# Fitting an antibody to a DUF86 domain-containing protein

A surface that mixes carboxylates with exposed hydrophobic side chains poses two problems at once. A binder has to shield the nonpolar groups from water while leaving the charges either solvated or paired. The site considered here, on a DUF86 domain-containing protein from Cyanophyceae, spread this mixture across helices and a loop.

Target sequence: MRDSRVYIIHIRDCISRIEAYTAEGKSAFLGDTKTQDAVIRNLETLCESTQRLPEEWKAAHPETDWRRIADFRNFLAHQYLDVDLEIVWNVIENYLPDLKTTVEAIAQEFWNP

Starting antibody Fv: VH: QVQLVQSGAEVKKPGSSVKVSCKASGGTLYFDATSWVRQAPGQGLEWMGWINLLFDMTNYAQKFQGRVIITADESSNTAYMELNSLKSEDTAVYYCAKTGPLKTPDGRYSYSGALHIWGQGTMVTVSS VL: DIVLTQTPLSLPVSLGDQASISCRSSQSLVDRRGKNRLHWYLQKPGQSPKLLIYKASNRVSGVPDRFSGSGSGTDFTLKISRVEAEDLGVYFCSQTLTGLRTTFGAGTKLELK

All structures and outcomes were computed by comparing predicted interfaces, and none was measured. Residues are numbered sequentially along each chain, without an antibody numbering scheme.

At the start, heavy-chain CDR-H2 lay against the target's hydrophobic Phe72, Phe75, Ile87 and Val91, while CDR-H1 met target Asp71. The light chain faced target Asp37, Asp82 and Asp84. Each trial applied a mutation to the incumbent, the best design up to that point.

## Trial 1: heavy-chain Y30E

Y30E likely made the antibody a looser binder than the incumbent. Heavy-chain Tyr30 had rested against target Asp71 and hydrogen-bonded to it, whereas glutamate placed a negative charge beside that carboxylate. Repulsion and lost contact probably outweighed a new salt bridge between heavy-chain Asp56 and target Arg68.

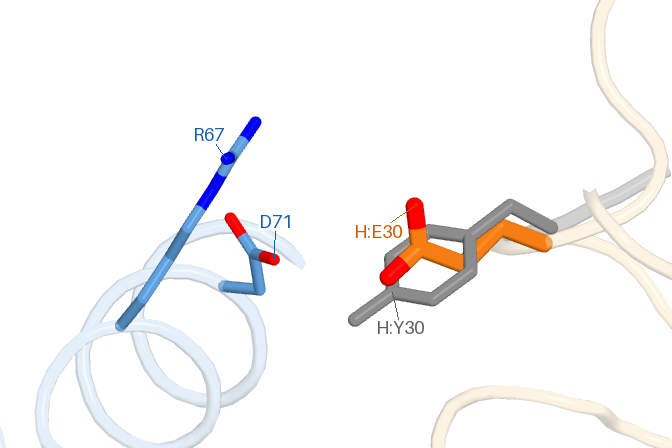
Heavy-chain Y30E near target Arg67 and Asp71, with the old side chain gray, the new one orange and target residues blue. Each close-up shows one of several predicted models, with close polar atoms joined by dashes; the text follows the consensus of the predictions, so the two can differ.

## Trial 2: heavy-chain L54D

Against the target, L54D made for a far worse predicted binder. Heavy-chain Leu54 had nestled against target Asp71, Phe72 and Phe75, with a backbone hydrogen bond to target Arg68. The mutant could not be placed reliably, so its contacts were unknown. A carboxylate would plausibly be costly to bury between aromatic rings and another acid.

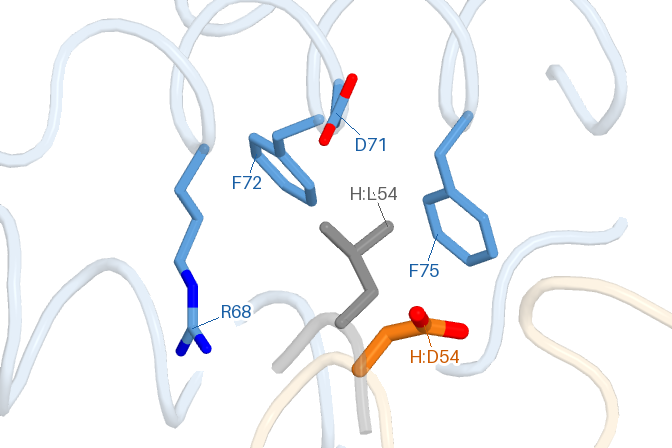
Heavy-chain L54D with target Arg68, Asp71, Phe72 and Phe75.

## Trial 3: heavy-chain S110R

For S110R, the predicted outcome was essentially unchanged affinity. Neither serine nor arginine held a lasting target contact from this CDR-H3 position, so the added positive charge apparently found no partner.

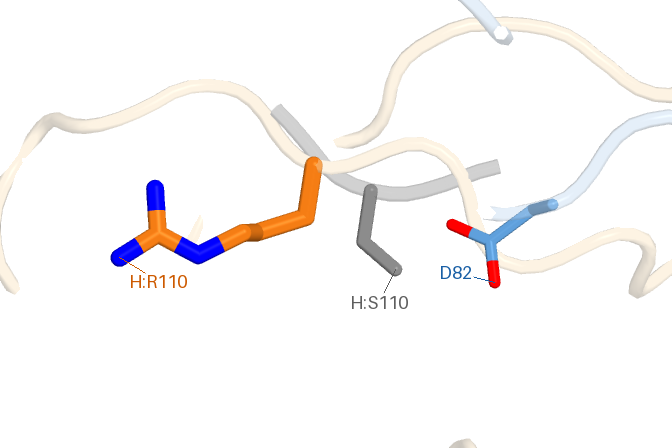
Heavy-chain S110R with target Asp82.

## Trial 4: heavy-chain Y111N

With Y111N applied, binding was expected to persist about unchanged. In CDR-H3, heavy-chain Tyr111 had lain across target His78, Gln79 and Asp82. Asparagine touched and hydrogen-bonded to Gln79 and made a backbone hydrogen bond to Asp82, which also gained a bond from heavy-chain Ser110. Polar contacts seemed to compensate for the lost ring.

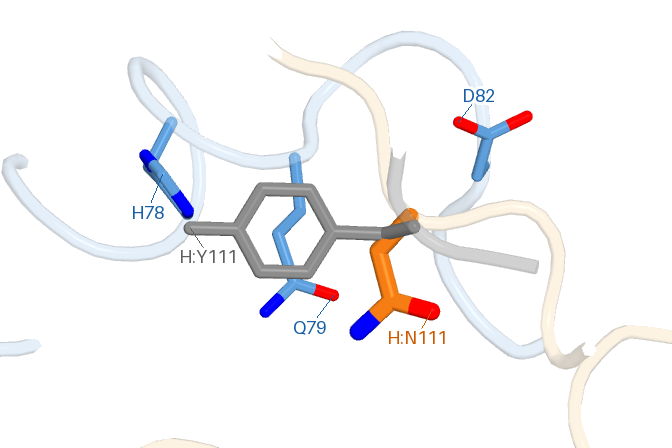
Heavy-chain Y111N with target His78, Gln79 and Asp82.

## Trial 5: heavy-chain P105E

Judged against the incumbent, P105E conferred no clear change in modelled binding. This CDR-H3 position had no persistent target contact with either side chain, which probably made the extra acid harmless.

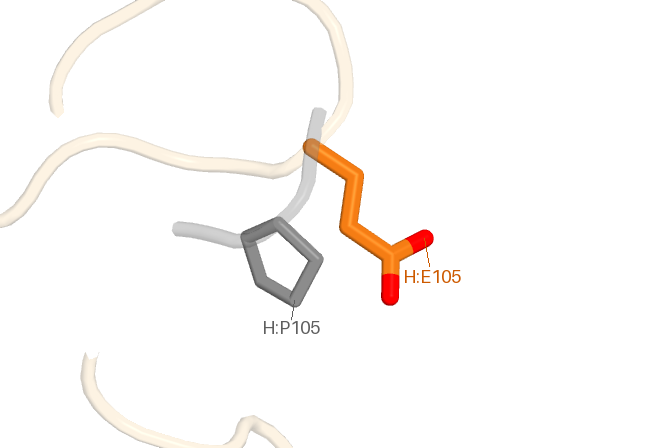
Heavy-chain P105E, with no target residue near enough to draw.

## Trial 6: heavy-chain Y111Q

For the Y111Q variant, computed affinity held steady. Like asparagine, glutamine traded the ring's broad contact for packing and hydrogen bonding at target Gln79, plus a backbone hydrogen bond to target Asp82. Heavy-chain Ser110 again bonded to Asp82. This polar region appeared to accept either amide as readily as tyrosine.

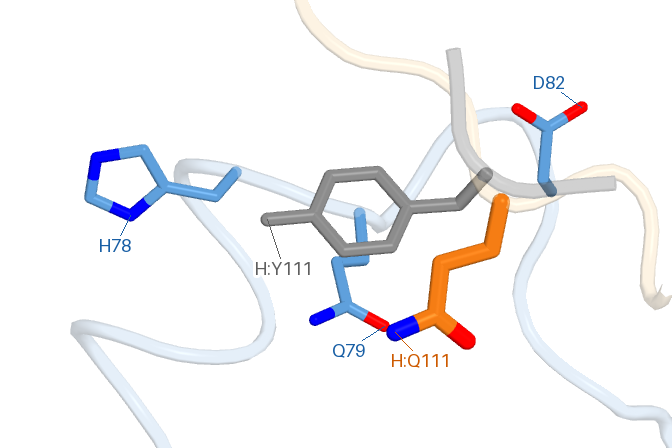
Heavy-chain Y111Q with target His78, Gln79 and Asp82.

## Trial 7: light-chain L100N

L100N likely left binding neither tighter nor looser. In CDR-L3, light-chain Leu100 had leaned on target Asp84 and made a backbone hydrogen bond to it. Asparagine kept that bond and replaced the packing with a side-chain hydrogen bond. An exposed bond competes with water, which may explain the even exchange.

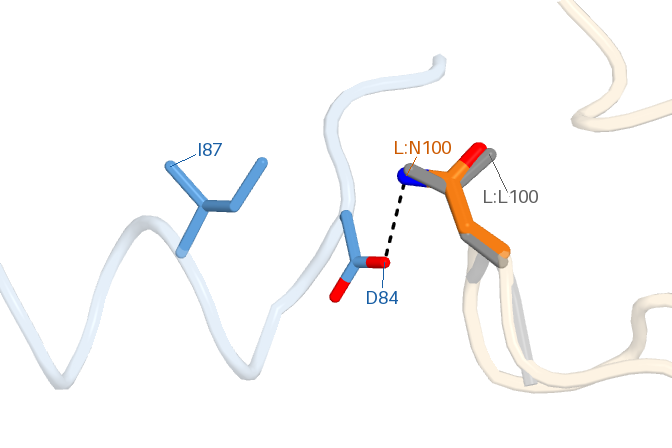
Light-chain L100N with target Asp84 and Ile87.

## Trial 8: heavy-chain L53M

L53M made for a virtually unchanged binder in the prediction. Leucine and methionine both merely grazed target Arg68, suggesting that this CDR-H2 position had little surface to cover.

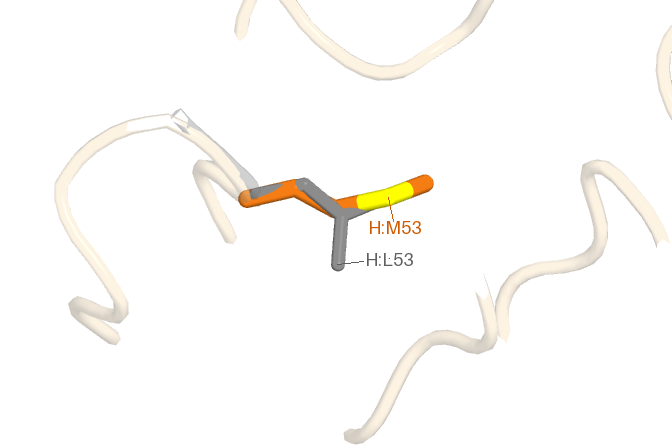
Heavy-chain L53M, with no target residue near enough to draw.

## Trial 9: heavy-chain F55L

For F55L, the predicted outcome was a gain of affinity, and the variant replaced the starting design as incumbent. In CDR-H2, heavy-chain Phe55 had contacted target Phe72, Phe75, Ile87 and Val91. Leucine kept all but Val91 and preserved the backbone hydrogen bond to target Tyr95.

Elsewhere, light-chain Arg37 and Gly99 gained hydrogen bonds to target Asp82 and Asp84, respectively, and light-chain Thr98 replaced heavy-chain Met57 against target Glu86. Heavy-chain Asp32 lost its bond to target Gln79, and light-chain Arg32 left target Thr33. The smaller hydrophobe may have let the whole Fv settle differently.

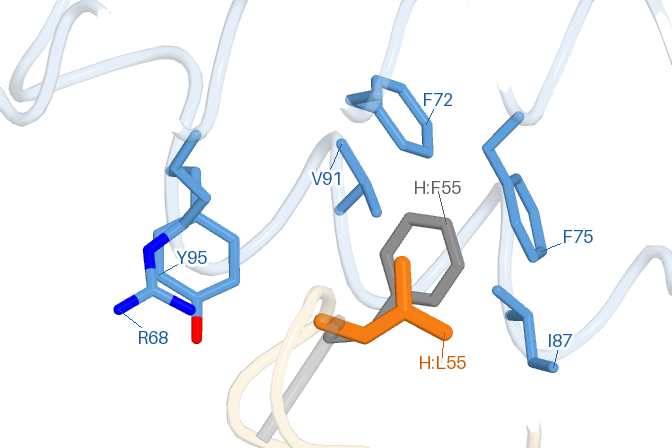
Heavy-chain F55L with target Arg68, Phe72, Phe75, Ile87, Val91 and Tyr95.

## Trial 10: light-chain R33N

When R33N was applied, binding was expected to remain much the same, and the mutation was not kept. In CDR-L1, light-chain Arg33 had lain against target Leu81; asparagine instead hydrogen-bonded to that residue's backbone. Light-chain Arg32 also gained a hydrogen bond to target Gln36. The new bonds apparently just offset the lost packing.

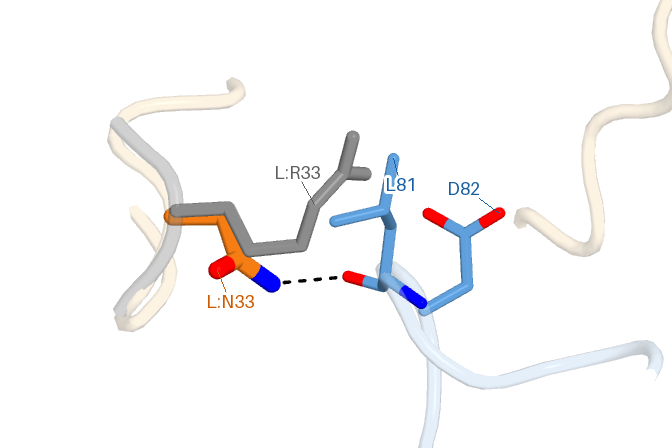
Light-chain R33N with target Leu81 and Asp82.

## Trial 11: heavy-chain H116N

Relative to the incumbent, H116N brought no appreciable change in predicted binding. Neither side chain engaged the target consistently from this part of CDR-H3.

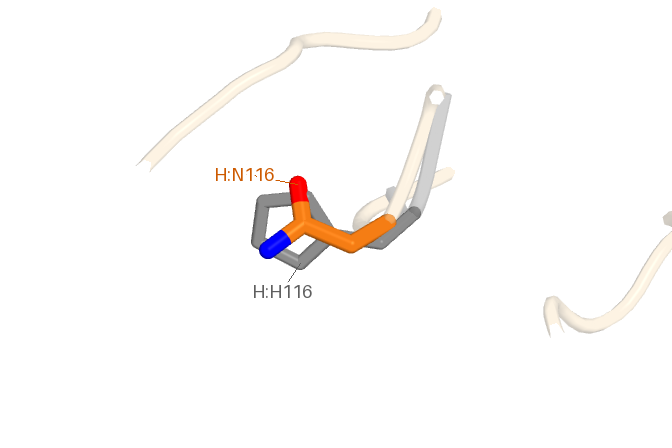
Heavy-chain H116N, with no target residue near enough to draw.

## Trial 12: heavy-chain Y30N

For the Y30N variant, computed affinity declined sharply. In the incumbent, heavy-chain Tyr30 lay against target Arg67 and Asp71 and hydrogen-bonded to the latter. The mutant yielded no dependable binding geometry. Since neutral asparagine also fared badly, repulsion alone could not explain this position's sensitivity; the ring's reach and surface probably mattered.

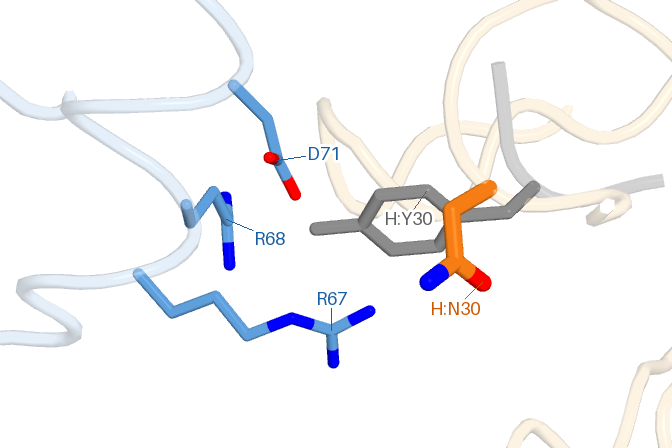
Heavy-chain Y30N with target Arg67, Arg68 and Asp71.

## Trial 13: heavy-chain N52L

N52L likely made the antibody a tighter binder, and it joined F55L in the incumbent. In CDR-H2, heavy-chain Asn52 had only brushed target Phe75, whereas leucine fitted against both Phe75 and Ile87. Covering these nonpolar groups with hydrocarbon plausibly supplied the gain.

Heavy-chain Leu55 shifted from target Ile87 to Val91 and Tyr95, and heavy-chain Met57 regained target Glu86 as light-chain Thr98 left it. Light-chain Arg37 lost its bond to the backbone of target Asp82.

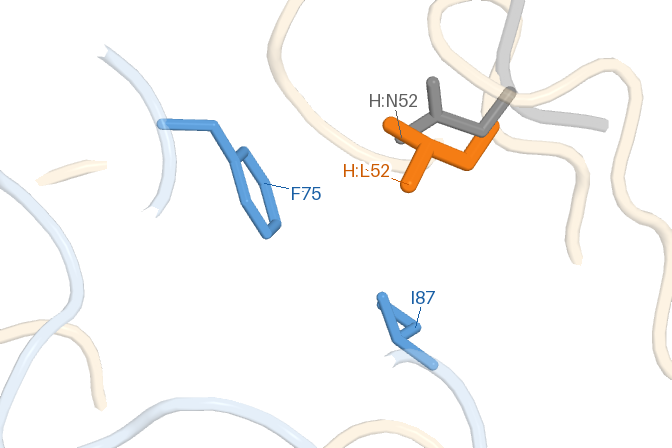
Heavy-chain N52L with target Phe75 and Ile87.

## Trial 14: heavy-chain R108G

R108G made for a binder of about the same modelled strength. Neither heavy-chain Arg108 nor its replacement maintained a target contact, so this long CDR-H3 side chain seemed dispensable.

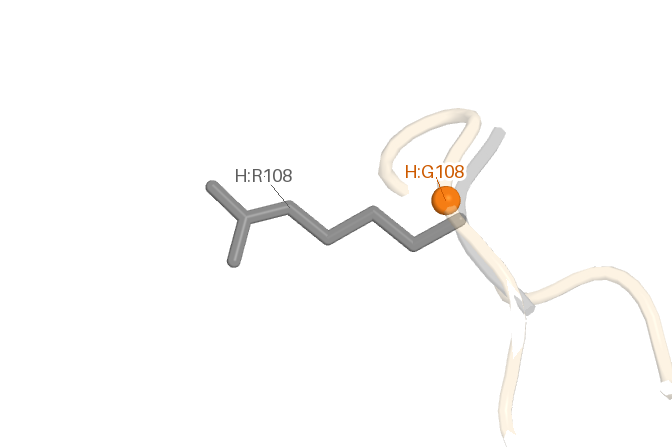
Heavy-chain R108G, with no target residue near enough to draw.

## Trial 15: heavy-chain L52H

For L52H, the prediction was a loss of affinity. Heavy-chain Leu52 had covered target Phe75 and Ile87, but histidine scarcely reached Phe75. Like the original asparagine, it was probably too polar or poorly shaped for this patch.

Among other shifts, heavy-chain Phe31 and Trp50 lost contact with target Asp71 and Ile87, respectively. Gains elsewhere, including a backbone hydrogen bond from heavy-chain Asp56 to target Tyr95, evidently did not compensate.

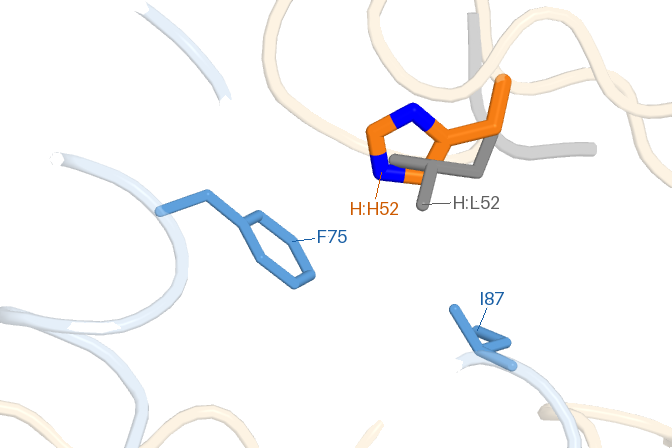
Heavy-chain L52H with target Phe75 and Ile87.

## Trial 16: heavy-chain M57H

With M57H applied, binding was expected to weaken greatly. In CDR-H2, heavy-chain Met57 had stretched along target Glu86, Ile87 and Asn90. Histidine kept only Asn90 and added a hydrogen bond there, while heavy-chain Leu55 picked up target Ile87. The rigid, polar ring presumably could not follow the helix surface as flexible methionine had.

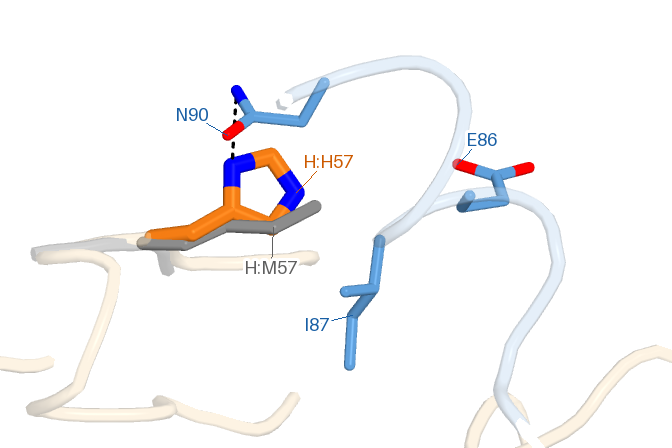
Heavy-chain M57H with target Glu86, Ile87 and Asn90.

## Trial 17: light-chain R33N

Judged against the incumbent, R33N conferred improved predicted binding and was carried forward. Light-chain Arg33 had simply rested on target Leu81; this time asparagine retained that packing while hydrogen-bonding to the Leu81 backbone. Light-chain Arg37 and Gly99 gained hydrogen bonds to target Asp82 and Asp84, although heavy-chain Met57 lost target Glu86.

The same mutation had been neutral before heavy-chain N52L was adopted. That change may have seated the Fv so that a short amide could both touch and bond to the target loop.

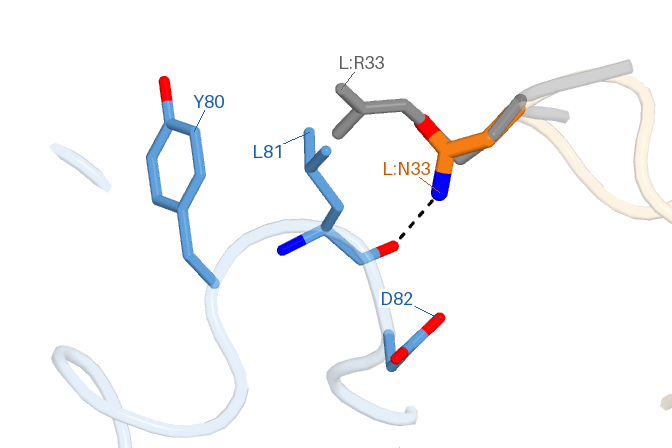
Light-chain R33N with target Tyr80, Leu81 and Asp82.

## The resulting design

The best design combined heavy-chain N52L/F55L with light-chain R33N. It was predicted to bind far better than the start, and its interface was modelled with confidence.

Final sequence: VH: QVQLVQSGAEVKKPGSSVKVSCKASGGTLYFDATSWVRQAPGQGLEWMGWILLLLDMTNYAQKFQGRVIITADESSNTAYMELNSLKSEDTAVYYCAKTGPLKTPDGRYSYSGALHIWGQGTMVTVSS VL: DIVLTQTPLSLPVSLGDQASISCRSSQSLVDRNGKNRLHWYLQKPGQSPKLLIYKASNRVSGVPDRFSGSGSGTDFTLKISRVEAEDLGVYFCSQTLTGLRTTFGAGTKLELK

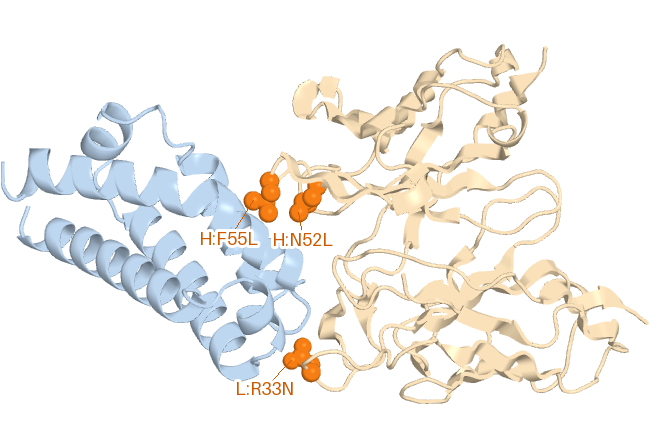
The final complex, with the target pale blue, the binder pale orange, and heavy-chain N52L/F55L and light-chain R33N as orange spheres.

## What this target wants from a binder

The predictions favored a nonpolar CDR-H2 face over target Phe72, Phe75, Ile87 and Val91, built from heavy-chain Trp50, Leu52, Leu54, Leu55 and Met57. Fit seemed to matter more than bulk, since leucine outperformed phenylalanine at heavy-chain position 55. Beside this patch, they favored heavy-chain Tyr30, which offered target Asp71 both a broad surface and a hydrogen bond.

The light chain supplied polar partners. Light-chain Arg32 paired with target Asp37, and light-chain Arg37 and Lys55 with target Asp82, although these salt bridges were never tested by mutation. Light-chain Asn33 was favored against target Leu81 only once heavy-chain Leu52 was present, so a neutral mutation can deserve another try after the interface shifts.

The predictions disfavored glutamate or asparagine at heavy-chain position 30, and the polar or charged residues tried at heavy-chain positions 52, 54 and 57. Exchanging packing for hydrogen bonds at heavy-chain Tyr111 or light-chain Leu100 brought no clear benefit, nor did changing side chains that hardly met the target.